# Designing a nanobody against an Amylibacter acetolactate synthase

The target was acetolactate synthase from Amylibacter, possibly only one domain of it. The binder was a nanobody, numbered here sequentially along the chain shown.

Target sequence: MIKYGAIGLLAFAGGAMAQPVPDLPSGLVVQLYDLRQIVEDGEPSLLYLGFLADDLSSVEYETASVDLDYLCENFALAEVAQSGQETDEVSIRIMDQPIAYGDADPDVKQFMSFYDITTGQCTWH

Starting nanobody sequence: DVQLVESGGGSVQAGGSLRLSCAASGKTSSLWAMGWFRQAPGKEREGVAAGYVSAGGLYYADSVKGRFTVSLDNAENTVYLQMNSLKPEDTALYYCAANTKLRGGLLRPDRYNYWGQGTQVTVSS

The two are predicted to dock like this:
Amino acid sequence: MIKYGAIGLLAFAGGAMAQPVPDLPSGLVVQLYDLRQIVEDGEPSLLYLGFLADDLSSVEYETASVDLDYLCENFALAEVAQSGQETDEVSIRIMDQPIAYGDADPDVKQFMSFYDITTGQCTWH
Amino acid sequence: DVQLVESGGGSVQAGGSLRLSCAASGKTSSLWAMGWFRQAPGKEREGVAAGYVSAGGLYYADSVKGRFTVSLDNAENTVYLQMNSLKPEDTALYYCAANTKLRGGLLRPDRYNYWGQGTQVTVSS
């Protein structure tokens, strides 16, 4: 009787990122573009999230604000938990062209929201 | 590297109106938010009204809602404060402030890293 053999592996095509971007309530498709942990004098610590969308030309602020809240509750809080870093605040931008962190860039259509998360929930600022 | 110049302060009787202006100059491409603060003698500096340069959103202290209107001219990096139905308790030194950080809490003085010299508003009864 014979022996053999070897096998085999595997196959989990693993996730590409630490966590996937969830499907948004509006159906808008975004990609995570920039994630930064920011520490300044004093501390509250800040998590900044920049998301890139293909086209925001027809998106209204009311629709975008629902998606931003959803990203805070369903992406940002999970990132904070995974990092193990104490984080007090979250800032989220959705933009349809890349904007460097720290730039305002008023010619790019974008939406932003800001949250205090010290209670464990996303509360608007 | 950012300079803020306020104008429009003065004296007015209760019930009157004033319009303040603040122009930002210098390295304005990184300005994120602009706002108005005030400080009466013996009191802490407090946020009055503020807004984001590029992303929408206007915020007001409860004591001025319905009476004051903040507006921003994004192309000129100028913020305005229309003050209607003025009361003696609105008497204060009014400051323009600007922020280059992507954080919420726009009515908090500690969020702002550029400040004007202030313009006096005096409301007599």
């Amino acid at each position: 009787m014979i022996k053999y053999g070897a096998i085999g592996l595997l196959a989990f095509a693993g996730g590409a990122m630490a966590q996937p971007v969830p499907d948004l309530p509006s159906g808008l498709v975004v990609q995570l573009y920039d994630l930064r942990q920011i520490v300044e004098d004093g501390e509250p610590s800040l998590l900044y999230l920049g998301f890139l969308a293909d086209d925001l030309s027809s998106v209204e602020y009311e629709t975008a604000s629902v998606d931003l809240d959803y990203l805070c509750e369903n992406f940002a809080l999970a990132e904070v938990a995974q990092s193990g870093q104490e984080t007090d605040e979250v800032s989220i931008r959705i933009m349809d062209q890349p904007i460097a962190y720290g730039d305002a860039d008023p010619d790019v259509k974008q939406f932003m929201s800001f949250y205090d998360i010290t209670t464990g929930q996303c509360t608007w600022h | 590297d950012v300079q803020l110049v306020e104008s429009g302060g003065g004296s007015v009787q209760a019930g009157g109106s004033l319009r303040l202006s603040c122009a930002a100059s210098g390295k304005t491409s990184s300005l994120w938010a602009m706002g108005w603060f005030r400080q009466a003698p013996g009191k802490e500096r407090e946020g009055v009204a503020a807004g984001y340069v590029s992303a929408g959103g206007l915020y007001y202290a409860d004591s001025v809602k319905g009476r004051f209107t903040v507006s921003l001219d994004n192309a000129e990096n100028t913020v305005y404060l229309q003050m209607n139905s003025l009361k003696p308790e609105d008497t204060a030194l009014y400051y323009c402030a600007a922020n280059t950080k992507l954080r919420g809490g726009l009515l908090r003085p500690d969020r702002y890293n550029y400040w004007g010299q202030g313009t006096q508003v005096t409301v007599s009864s």

No laboratory measurement stands behind the structures or the binding outcomes in these notes; both were computed.

The site posed a mixed chemical problem. Strands of the target presented a greasy, partly aromatic surface that included Y48, M112 and F114. Acidic residues, E40, E43 and E89, lay close by, and loops added P44, P106, W124 and H125. A binder therefore had to bury hydrophobic side chains and answer negative charge within one small footprint.

The starting nanobody did some of each. In CDR1, W32 packed against target M112 and F114. In CDR2, Y52 leaned on F114, S54 on P106, and A55 on Q110 and M112. In CDR3, L102 sat against Y101 and M112 while its backbone hydrogen-bonded to S91. R103 formed salt bridges with E40 and E89, hydrogen-bonded to the backbone of P44 and packed on L46. R111 made a second salt bridge to E89.

Each design below was compared with the running best, and its mutations were kept only if it was predicted to bind better.

## K101N/L102D/R103I

Now, when it comes to K101N/L102D/R103I, predicted binding to the target got worse. The three mutations were neighbors in CDR3. K101 had no steady contact, but L102 and R103 were central to the interface described above. The model could not place the altered loop with confidence, so no new contacts can be described. A likely reason is charge: L102D put an acid on a greasy surface, and R103I removed the partner of E40 and E89. The starting design remained the running best.

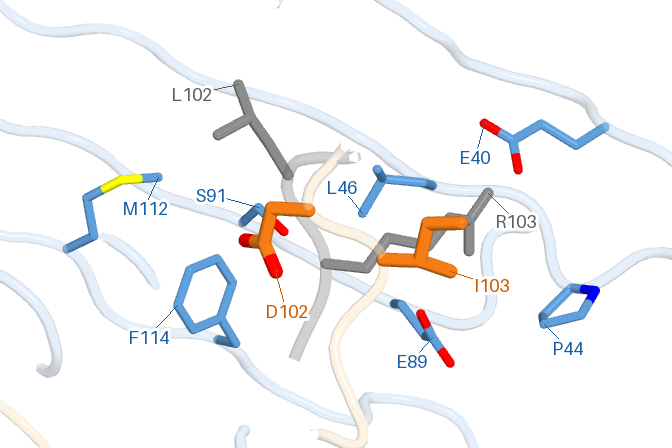
L102D and R103I laid onto the earlier design's pose, near target E40, P44, L46, E89, S91, M112 and F114; the old side chains are gray, the new ones orange and the target's residues blue. Dashes in these pictures mark polar contacts in a single prediction; the text counts only contacts that most of the models share.

## S54D/R111L

The computed annotation for S54D/R111L was affinity-reducing. S54, in CDR2, had packed on target P106; R111, in CDR3, had paired with E89. Neither replacement received a reliable placement. Leucine cannot form a salt bridge, so losing the charge at 111 may have hurt, but the two mutations came together and their effects cannot be separated. The running best was unchanged.

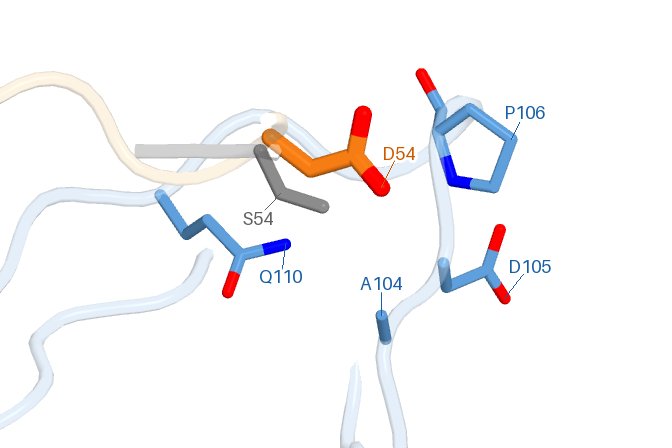
S54D beside target A104, D105, P106 and Q110.

## G104L

Against the target, the G104L variant was predicted to perform worse than the running best. Glycine 104, in CDR3, only grazed target F114 and H125. Leucine offered more hydrophobic surface, yet the modelled interface lost its confident placement. Since this was a single mutation, the loss belongs to it; the added bulk probably did not fit in a tight spot. Glycine stayed.

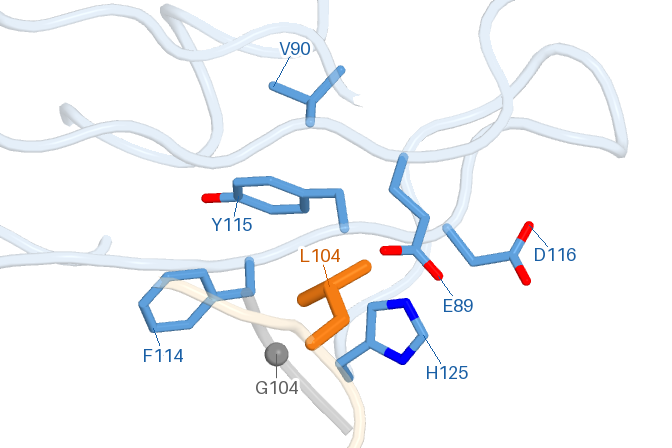
G104L laid onto the earlier design's pose, near target E89, V90, F114, Y115, D116 and H125.

## G57P

As a variant of the running best, G57P was predicted to be a stronger binder of the target. Glycine 57, in CDR2, had no side chain to offer and no steady contact. Proline packed against the ring of target Y61. Again the mutation stood alone, so the gain is its own, and a nonpolar surface against an aromatic ring is a plausible source. P57 was carried forward.

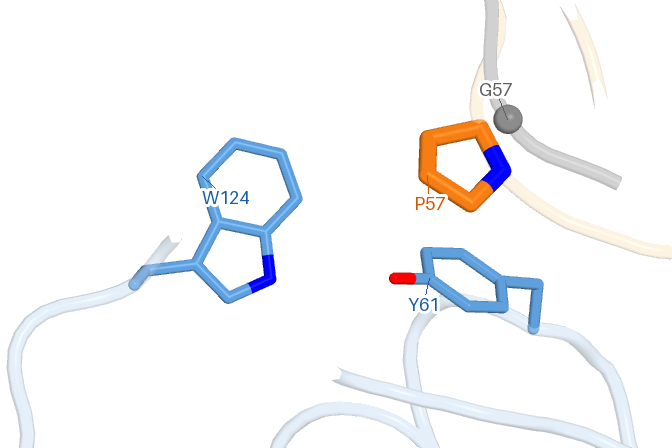
G57P beside target Y61 and W124.

## S54G/G104R

When it came to S54G/G104R, binding was predicted to get worse. In the new running best, S54 packed on target Q110, while G104 still only brushed F114 and H125. S54G removed a side chain and G104R added a long, charged one. No trustworthy arrangement emerged for either. Bulk at 104 may again have been the difficulty, though the pair does not isolate it. Both mutations were dropped.

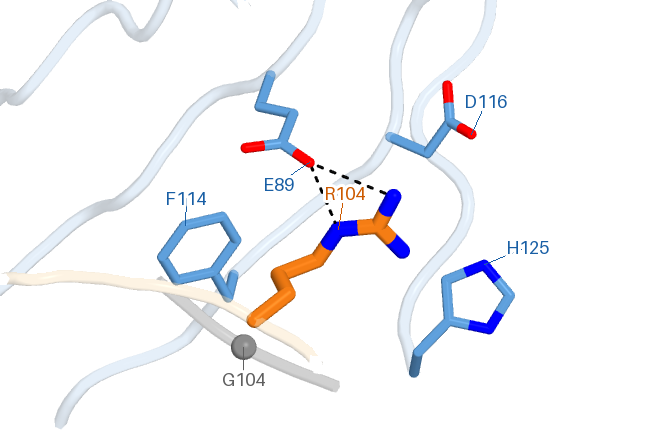
G104R near target E89, F114, D116 and H125.

## W32Y/L102F

The modelled annotation for W32Y/L102F was affinity-enhancing. Before the change, W32 packed on target R93 and M112, and L102 on Y48 and Y101. Afterward, Y32 lay over G102, D103 and A104 and hydrogen-bonded to the backbone of G102. F102 reached Y48, S91, R93, M112 and F114, and its own backbone kept the hydrogen bond to S91. Y52 also gained contact with M112. Phenylalanine's aromatic ring seems well suited to this greasy surface, but the credit must be shared with Y32. Both mutations joined the running best.

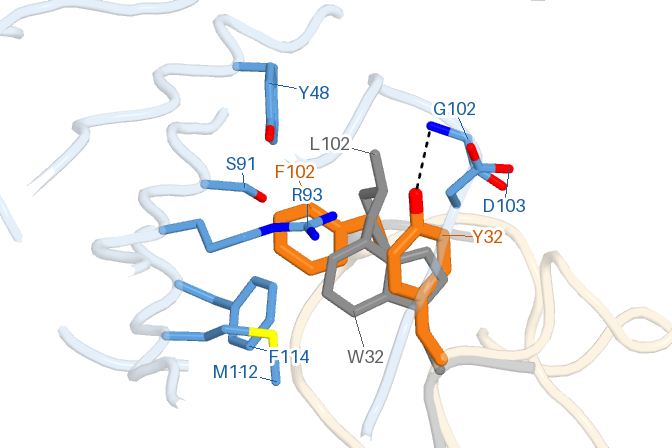
W32Y and L102F among target Y48, S91, R93, G102, D103, M112 and F114.

## L31I/P57R

Against the target, L31I/P57R was predicted to perform worse than the running best. Residue 31, in CDR1, touched A104 only lightly before and after. At 57, proline's packing on Y61 gave way to arginine packing on W124. Nearby, Y59 gained contact with H125, and the backbone of G105 hydrogen-bonded to the backbone of H125. On paper that is a net gain, so the contacts do not explain the loss. P57 and L31 were retained.

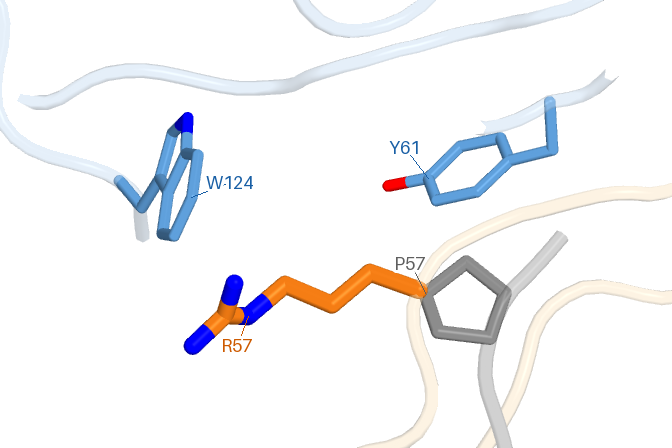
P57R beside target Y61 and W124.

## Y32P/S54G/F102W

As a variant of the running best, Y32P/S54G/F102W was predicted to be a far weaker binder of the target. Proline at 32 kept only a faint touch on A104, losing tyrosine's hydrogen bond and its packing on G102 and D103. G54 made no steady contact, where serine had packed on P106 and Q110. W102 still engaged S91, R93, M112 and F114, but no longer Y48. Additional salt bridges from R103 to E40 and from R111 to E43 did not rescue the design. The lost side-chain contacts at 32 and 54 offer a reasonable explanation, without showing which mutation cost most. All three were rejected.

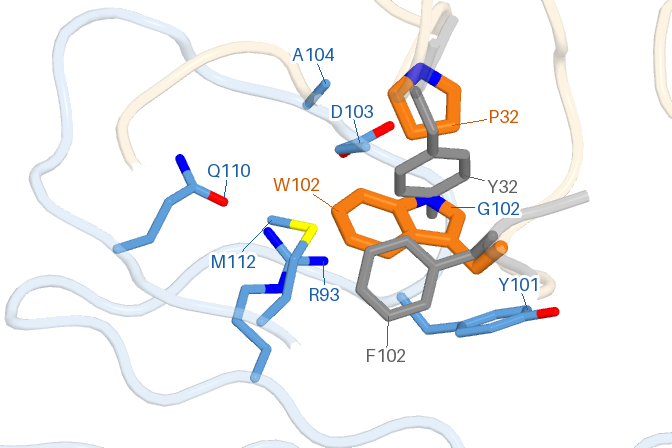
Y32P and F102W near target R93, Y101, G102, D103, A104, Q110 and M112.

## L31I/S54D/K101R

Now for L31I/S54D/K101R: predicted binding to the target got better. I31 kept the same light touch on A104. D54 exchanged serine's contact with P106 for packing on F111 and M112, stayed against Q110, and hydrogen-bonded to the backbone of M112. At 101, arginine preserved lysine's salt bridge with E43. The new polar contact at 54 may have contributed, but nothing here isolates it. S54D had appeared earlier in a losing pair, so its value may depend on its companions. All three mutations were carried forward.

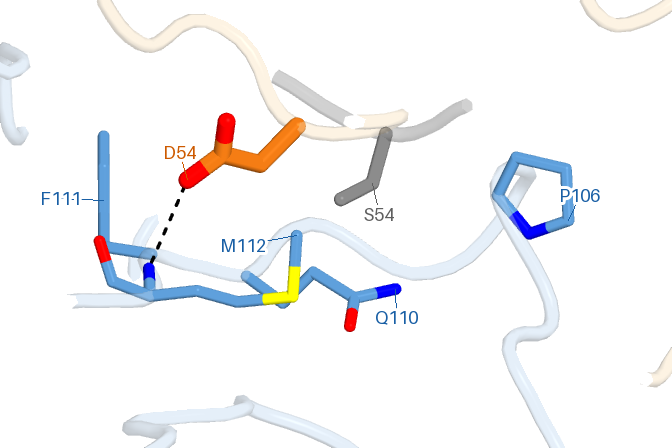
S54D beside target P106, Q110, F111 and M112.

## R101Y/R103K/G105A

The predicted annotation for R101Y/R103K/G105A was strongly affinity-reducing. R101 had paired with E43, and R103 with E40 and E89 while also holding the P44 backbone and L46. G105 merely skimmed H125. The model lost confidence in how the changed loop sat. Tyrosine at 101 gave up a positive charge facing acidic residues, a probable cost. Lysine at 103 kept its charge, so charge alone cannot explain any harm there. The running best stood.

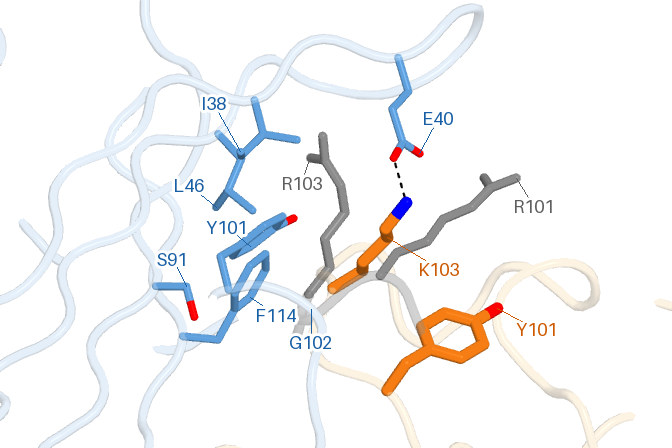
R101Y and R103K near target I38, E40, L46, S91, Y101, G102 and F114.

## V53A/D110E

Against the target, the V53A/D110E variant was predicted to perform worse than the running best. V53, in CDR2, had packed on P106; the smaller alanine made no steady contact. D110, in CDR3, had none before or after its change to glutamate. Y32 also lost its hydrogen bond to the G102 backbone, and D54 its packing on F111. Lost hydrophobic surface at 53 is the simplest inference, though D110E was never tested alone. Neither mutation was kept.

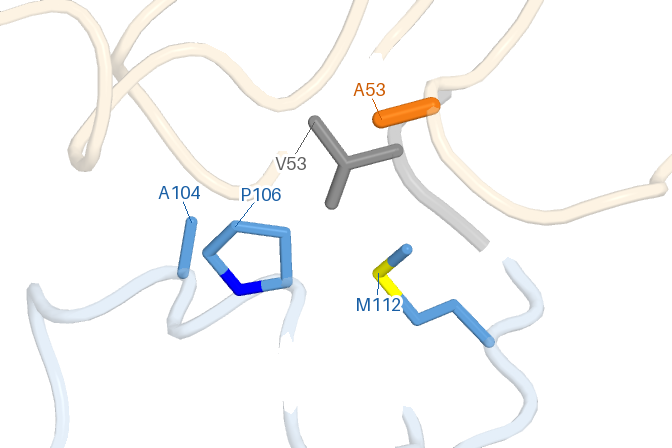
V53A near target A104, P106 and M112.

## V53A/G105I

As a variant of the running best, V53A/G105I was predicted to be a much weaker binder of the target. Alanine 53 again gave up P106. Isoleucine 105 did gain packing on H125, but Y52 lost M112, D54 lost Q110, and N74 lost P106. The added bulk at 105 may have disturbed the fit elsewhere, although V53A could share the blame. The running best kept V53 and G105.

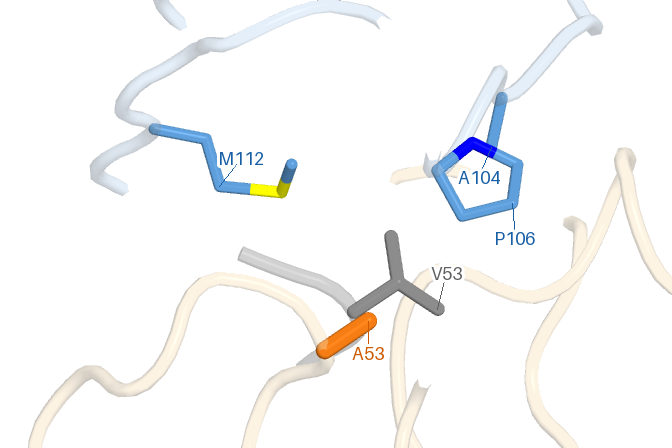
V53A, in the design that also carried G105I, near target A104, P106 and M112.

## D54E/Y59F

When it came to D54E/Y59F, binding to the target was predicted to improve. E54 kept only the packing on M112, losing aspartate's hydrogen bond and its contacts with Q110 and F111. F59, in CDR2, packed on W124 and H125, where tyrosine had barely reached H125. Y52 also gained W124, A55 gained Y61, and S29 gained P106, while Y32 lost its hydrogen bond to G102. The aromatic contact at 59 looks like the more likely benefit, but the pair does not prove it. Both mutations entered the running best.

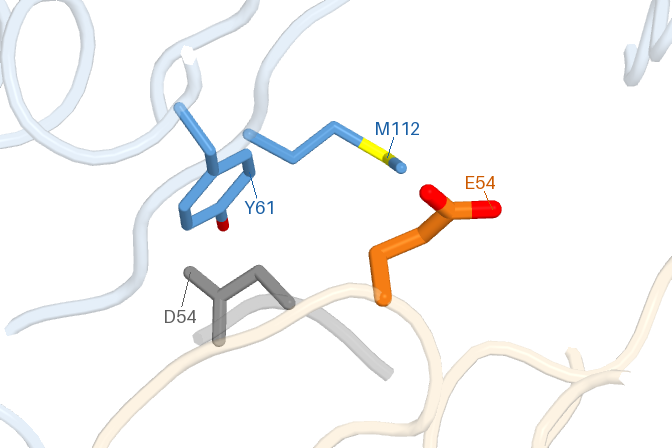
D54E beside target Y61 and M112, with the old binder laid onto the new pose.

## G104L/R108M

The computed annotation for G104L/R108M was severely affinity-reducing. G104 and R108, both in CDR3, had only marginal contacts: the first with F114 and H125, the second with P44 and E89. The replacements had no dependable position in the model. G104L had already lost on its own, so crowding there probably contributed again; the share due to R108M is unknown. Both were discarded.

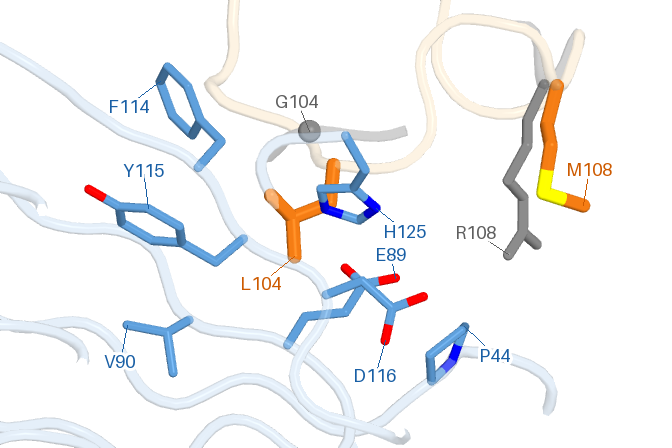
G104L and R108M laid onto the earlier design's pose, near target P44, E89, V90, F114, Y115, D116 and H125.

## V53A/F59Y

Against the target, V53A/F59Y was predicted to perform far worse than the running best. V53 no longer had a steady contact in this background, and neither did A53. Y59 exchanged packing on W124 and H125 for a hydrogen bond to the H125 backbone. Y52 also lost W124, and A55 lost Y61, although P57 regained Y61. Phenylalanine's nonpolar ring may suit W124 better than tyrosine's more polar one, but V53A clouds the comparison. The running best was left intact.

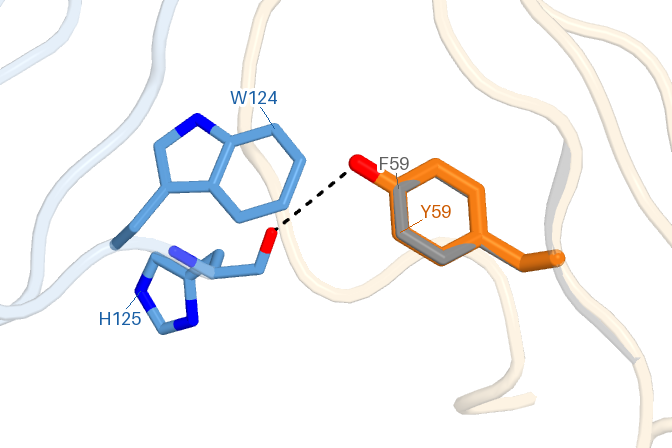
F59Y beside target W124 and H125, with the old binder laid onto the new pose.

## The best design and what this target wants

The overall best was the design that introduced D54E/Y59F. Relative to the start it carried L31I, W32Y, S54E, G57P, Y59F, K101R and L102F, and it was predicted to bind far better.

Final nanobody sequence: DVQLVESGGGSVQAGGSLRLSCAASGKTSSIYAMGWFRQAPGKEREGVAAGYVEAGPLFYADSVKGRFTVSLDNAENTVYLQMNSLKPEDTALYYCAANTRFRGGLLRPDRYNYWGQGTQVTVSS

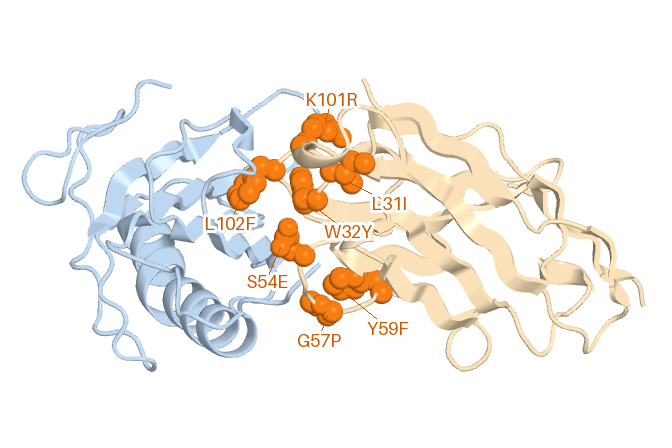
The whole final complex, with the target in pale blue, the binder in pale orange and the side chains that differ from the start as orange spheres.

The predictions favor a large aromatic side chain at 102, set against target Y48, I92, M112 and F114. Phenylalanine came with a gain; aspartate and tryptophan came with losses, always in company. Beside it, arginine at 103 answers E43 and E89, holds the P44 backbone and packs on L46. Designs that changed it to isoleucine or lysine lost, so it is best left alone. Arginine at 111 adds a salt bridge to E89 and deserves the same caution.

CDR2 covers the other side of the site. Proline at 57 has the clearest support, because it won alone, and its replacement by arginine accompanied a loss. Phenylalanine at 59, with Y52 nearby, suits W124 and H125. At 54, aspartate and glutamate both appeared in winning designs, while glycine appeared only in losing ones. Valine at 53 is worth keeping: every design with alanine there fell back, though never with alanine as the only change.

Finally, glycine at 104 should stay small. Leucine failed there alone, and larger residues failed again in combination. Glycine at 105, whose backbone hydrogen-bonds to H125 in the final model, also looks best untouched, with less certainty. The general lesson is to place aromatic rings on the greasy surface, keep positive charge facing the acids, and avoid adding bulk where the loop already sits close.